# A nanobody against an Oligella sigma factor

The target is a sigma-70 family RNA polymerase sigma factor from Oligella, or possibly one domain of it.

Target sequence: MSYINARLEQWAEYVTKQNLVAIGSRRLRCGGMKLYRQEVEAERLTWVKRTHRAVLSLEPELRDVVQLRYLFAWKLQAICEYYGVVESTVSRRLEKARYLIADYFEEERAEV

The site is mostly helical. It combines a nonpolar surface around target L68, L71, F72, W74 and Y82 with the polar side chains of H52, R63, D64 and Q67.

The binder is a 122-residue nanobody, numbered sequentially rather than by an antibody scheme.

Starting sequence: EVQLVESGGGVVQPGRSLRLSCAASGFTFSDYRMHWVRQAPGKGLEWIGNIDSGGTTDYNPSLKSLVTISRDDSTNTLYLQMNSLRAEDTAIYYCARMPLGFDDPEDEEYYWGKGTLVTVSS

Its framework residues V37, L45 and W47 gather around target F72, CDR2 meets target Y82, and CDR3 covers the polar residues. Nothing here is measured at the bench: all structures and outcomes come from computational prediction. Each round modifies the current lead, initially the starting design.

## CDR3 along the target helices

Can you predict which way E108->F shifts affinity? Downward; predicted affinity drops. In the current lead, E108 of CDR3 rests against target L56 and hydrogen-bonds through its backbone to target H52. Phenylalanine might seem a good neighbor for leucine, but the variant cannot be placed reliably on the target, so contacts offer no explanation.

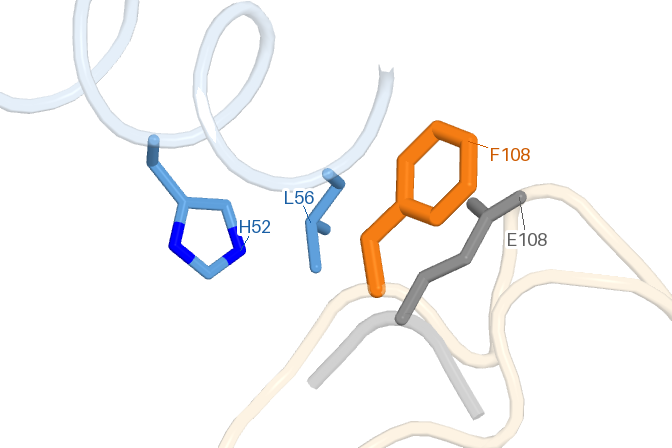
E108->F is overlaid on the earlier pose, with the old side chain gray, the new one orange, and target H52 and L56 blue. The close-ups each come from a single predicted structure, whose polar contacts are dashed; the description keeps to bonds found in a majority of the models.

Does G101->Y undermine what the current lead does well? Yes, it is predicted to weaken binding. The backbone of binder G101 hydrogen-bonds to target R63 and D64, whereas the tyrosine variant finds no dependable pose. This close approach may need glycine's small size or flexibility.

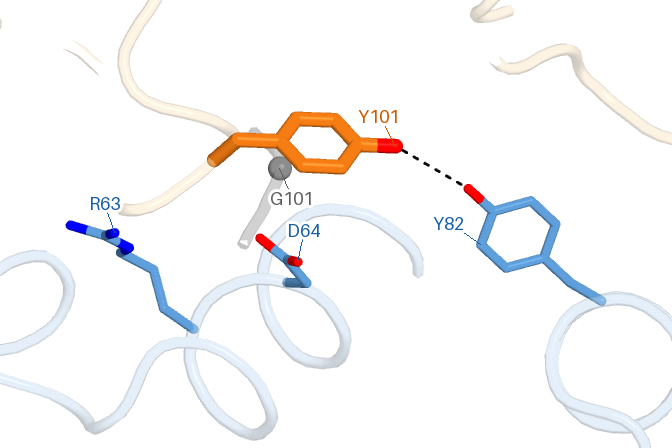
G101->Y is shown with target R63, D64 and Y82.

In which direction does E109->D/Y110->S push binding? Downward, in the prediction. Binder E109 only grazes target H52, but Y110 lies against target V15, H52 and L71 and hydrogen-bonds to Q67. The variant's placement is uncertain. Losing the ring is a plausible cause, though this round cannot separate the replacements.

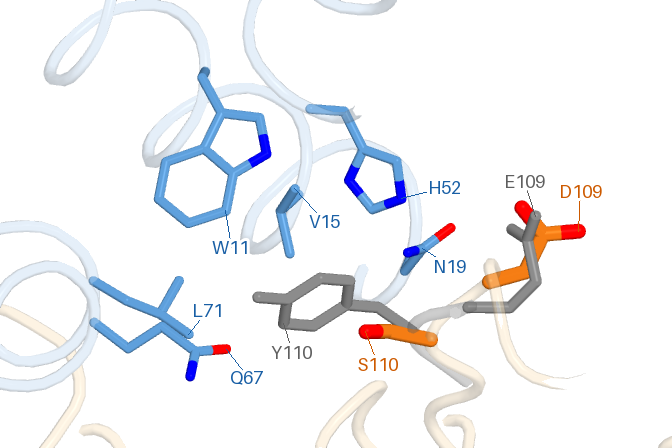
E109->D/Y110->S is overlaid on the earlier pose near target V15, H52, Q67 and L71.

Does Y110->W compromise recognition of the target? Yes, predicted recognition suffers, and no convincing pose emerges. Tryptophan is aromatic but bulkier than tyrosine and lacks its hydroxyl, so it may be unable to fit against target H52 and L71 while bonding to Q67.

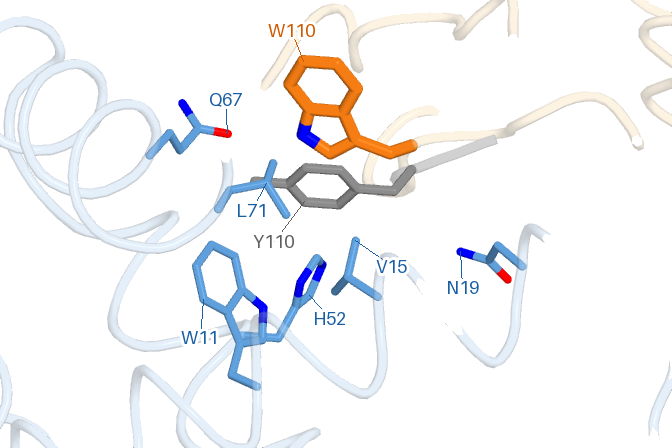
Y110->W is overlaid on the earlier pose near target V15, H52, Q67 and L71.

Which way would you expect Y59->V/L100->F to shift affinity? Sharply upward, by prediction, and both replacements enter the current lead. In CDR2, Y59 brushes target Y82, while valine makes no lasting contact. In CDR3, L100 touches target D64, Q67 and F72, while phenylalanine meets D64 and L68.

The pose shifts, bringing binder P99 against target R63 and taking binder E108 off target L56. The broader ring may seat the loop better, but this round alone credits neither replacement.

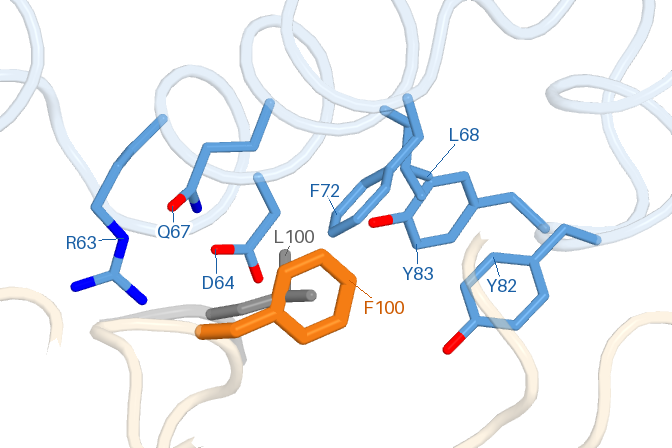
L100->F is shown with target residues including D64, Q67, L68 and F72.

Does E109->D undermine the current lead's strengths? No, it is predicted to build on them, and it is carried forward. In the shifted pose, binder E109 hydrogen-bonds to target H52. Aspartate keeps that bond, and binder D104 gains a salt bridge with target R63. The shorter side chain may draw the loop into a position that allows both.

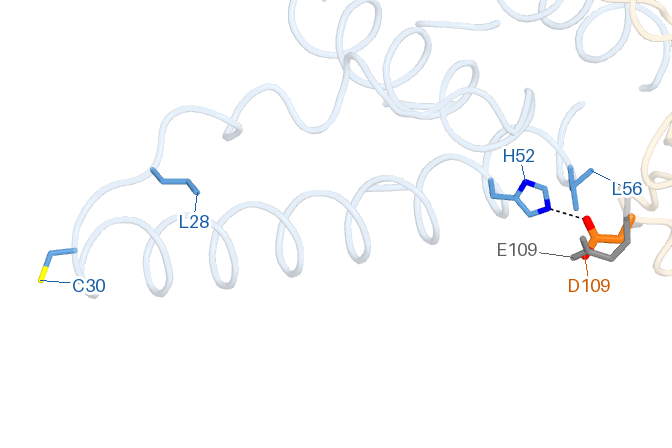
E109->D is shown with target L28, C30, H52 and L56.

## Around target H52 and Q67

Where does F100->R/Y110->G push binding? Steeply downward, according to the model. Binder F100 rests on target D64, while Y110 now touches target W11, V15, H52 and L71 and bonds to Q67. Arginine could in principle pair with target D64, but the variant has no reliable pose. Removing both rings probably costs too much packing.

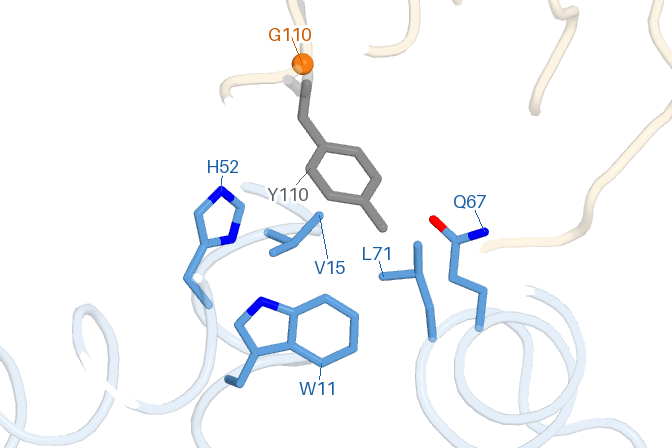
Y110->G is overlaid on the earlier pose near target W11, V15, H52, Q67 and L71.

Does Y110->R compromise recognition? Yes, severely in the prediction, leaving the binder's placement unresolved. Arginine can donate hydrogen bonds, but it would bring a flexible, charged chain to the nonpolar surface of target W11, V15 and L71, which probably suits tyrosine's ring better.

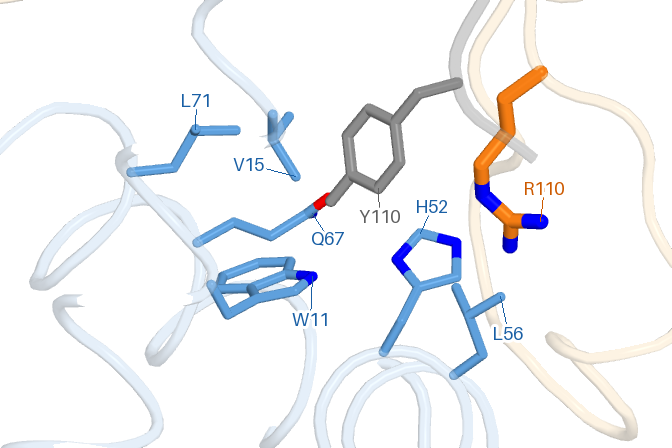
Y110->R is overlaid on the earlier pose near target W11, V15, H52, Q67 and L71.

What shift in affinity would you predict for D109->Q? A downward one; computed affinity falls. Binder D109 hydrogen-bonds to target H52, whereas glutamine merely skims target L56. The salt bridge from binder D104 to target R63 also disappears, suggesting again that a short acid here helps position the loop.

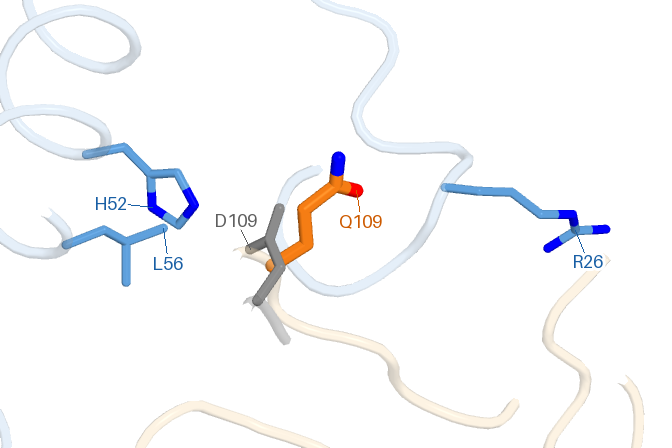
D109->Q is shown with target R26, H52 and L56.

## CDR2 and CDR3 across the site

Does D58->G undercut the current lead? Yes, modelled binding weakens. In CDR2, D58 both leans on target Y82 and hydrogen-bonds to it. Glycine has no side chain and keeps no steady contact, which probably accounts for the decline.

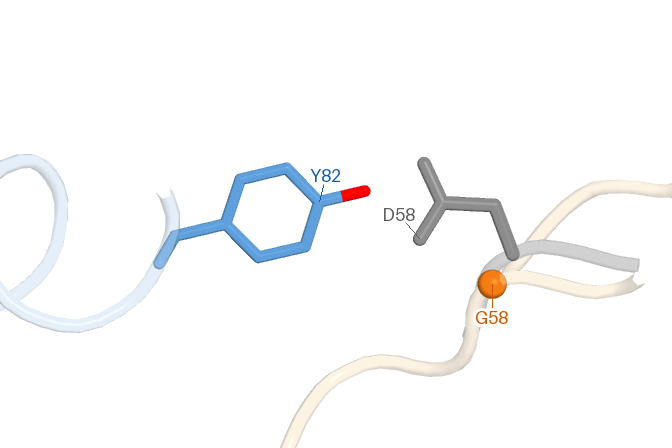
D58->G is shown with target Y82.

In which direction does F100->L move binding? Far downward, as modelled. Binder F100 lies against target D64, but with leucine the pose shifts and this position loses stable contact. Because binder V59 remains, this reversal isolates phenylalanine's value in the current lead. Its flat ring may steady the loop as leucine cannot.

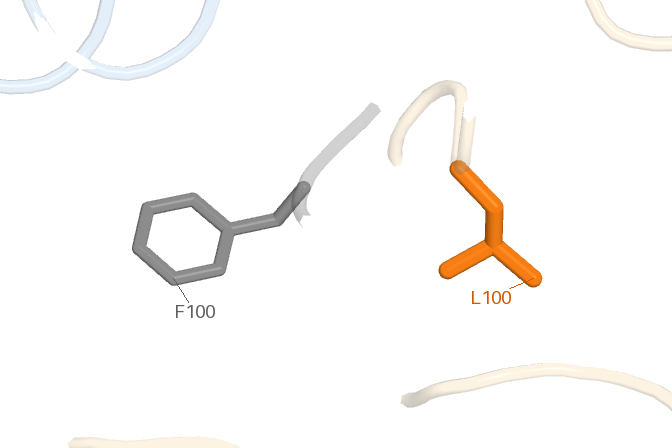
F100->L is shown with the old binder overlaid on the new pose and no target residue near enough to draw.

Is recognition compromised by D104->Q/D109->S? Yes, the predicted loss is large. Binder Q104 gives up the salt bridge to target R63, and S109 scarcely reaches target H52, to which aspartate hydrogen-bonds. New backbone bonds, from binder P99 to target R63 and binder E108 to target H52, apparently do not compensate. Each replacement's share is unknown.

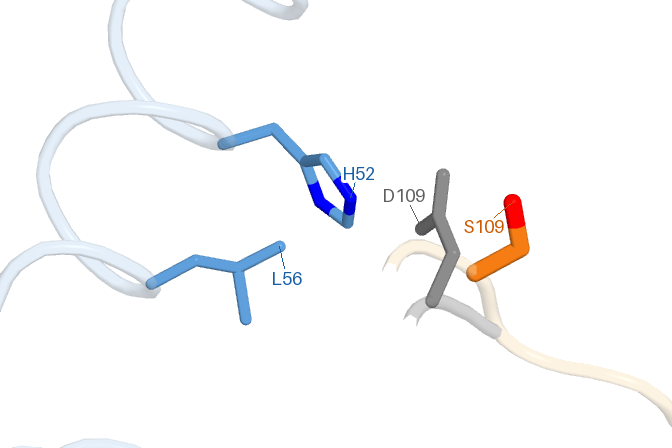
D109->S is shown with target H52 and L56.

Can you predict how F100->W/G101->D shifts affinity? Downward; expected affinity drops sharply. In the current lead, F100 touches target D64 and the G101 backbone bonds to target R63 and D64. The variant has no trustworthy pose. The larger ring may crowd the loop, or the new acid may repel target D64.

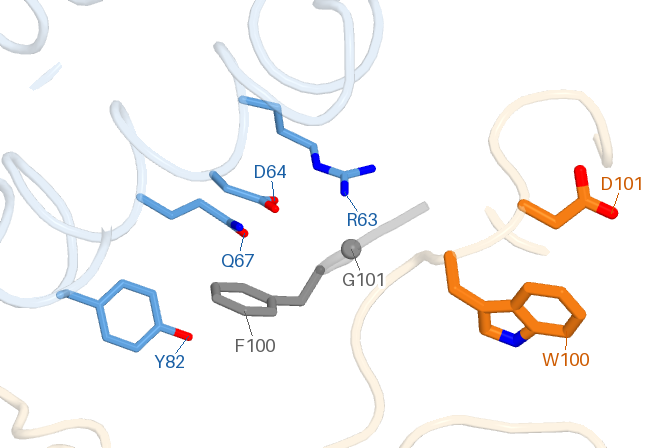
F100->W/G101->D is overlaid on the earlier pose near target R63, D64, Q67 and Y82.

Does D58->F/G101->Q undermine what the current lead achieves? Yes, predicted binding is much weaker. Binder F58 only grazes target Y82, losing aspartate's hydrogen bond. Binder Q101 forms its own bond to target Y82 and keeps the backbone bond to D64, but loses the one to R63. Either replacement, or both, could be responsible.

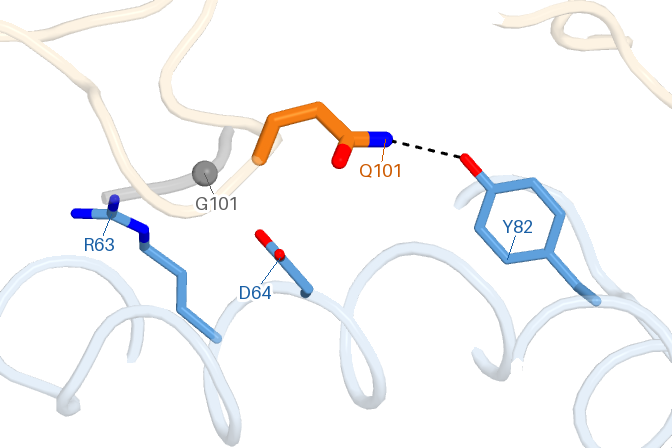
G101->Q is shown with target R63, D64 and Y82.

Which way does Y110->H push binding? Strongly downward in the calculation, with no settled pose. Histidine is smaller and more polar than tyrosine, so it may neither cover target V15 and L71 as well nor reach Q67.

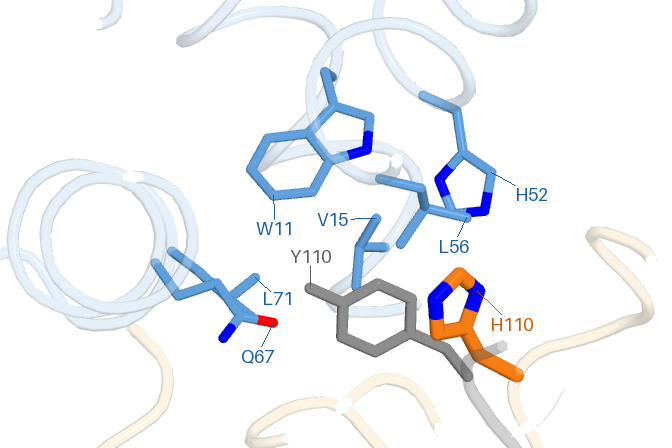
Y110->H is overlaid on the earlier pose near target W11, V15, H52, Q67 and L71.

Does F102->P compromise recognition of the target? No, predicted recognition improves, and the variant becomes the current lead. Binder F102 touches target P60, while proline has no persistent contact. Nearby, however, binder P99 gains a backbone hydrogen bond to target R63, and binder F100 settles against target Q67. Proline restricts the backbone and may hold CDR3 in a shape that helps its neighbors.

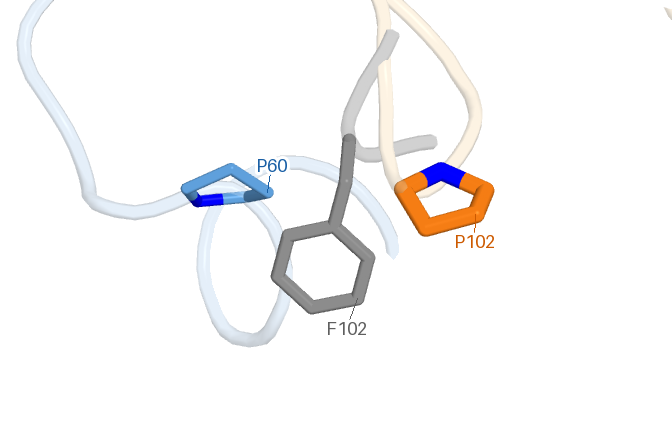
F102->P is shown with target P60.

## The whole interface

The best design overall carries Y59->V/L100->F/F102->P/E109->D. It is predicted to be far better than the start, with moderate confidence in its modelled interface.

Final sequence: EVQLVESGGGVVQPGRSLRLSCAASGFTFSDYRMHWVRQAPGKGLEWIGNIDSGGTTDVNPSLKSLVTISRDDSTNTLYLQMNSLRAEDTAIYYCARMPFGPDDPEDEDYYWGKGTLVTVSS

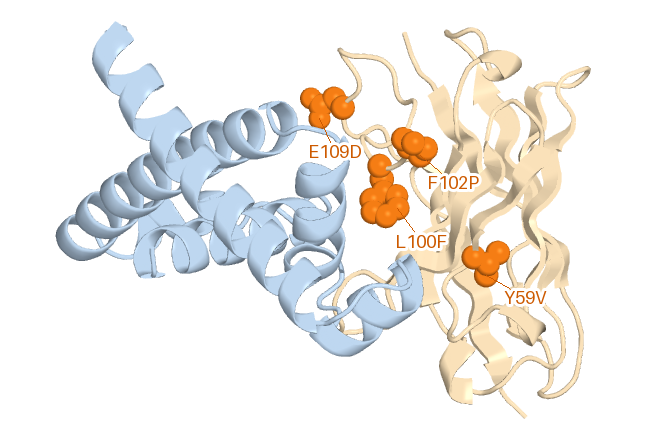
The final complex shows the target in pale blue and the binder in pale orange, with side chains that differ from the start as orange spheres.

The predictions favor two particular rings in CDR3: F100 against target D64, Q67 and L68, and Y110 against target H52 and L71, with a hydrogen bond to Q67. Binder P99 and G101 offer their backbones to the target's polar side chains, and proline at 102 appears to help through loop shape.

They also favor short acids, with binder D58 bonding to target Y82 and binder D109 to target H52. Binder D104 pairs with target R63, although its contribution is never isolated, nor is that of binder V59. Binder V37, L45, W47 and M98 provide nonpolar cover for target F72, but no round tests them.

On this computed evidence, avoid leucine at binder position 100, bulk at 101, phenylalanine at 108, loss of the acids at 58 and 109, and exchanging Y110 even for tryptophan or histidine.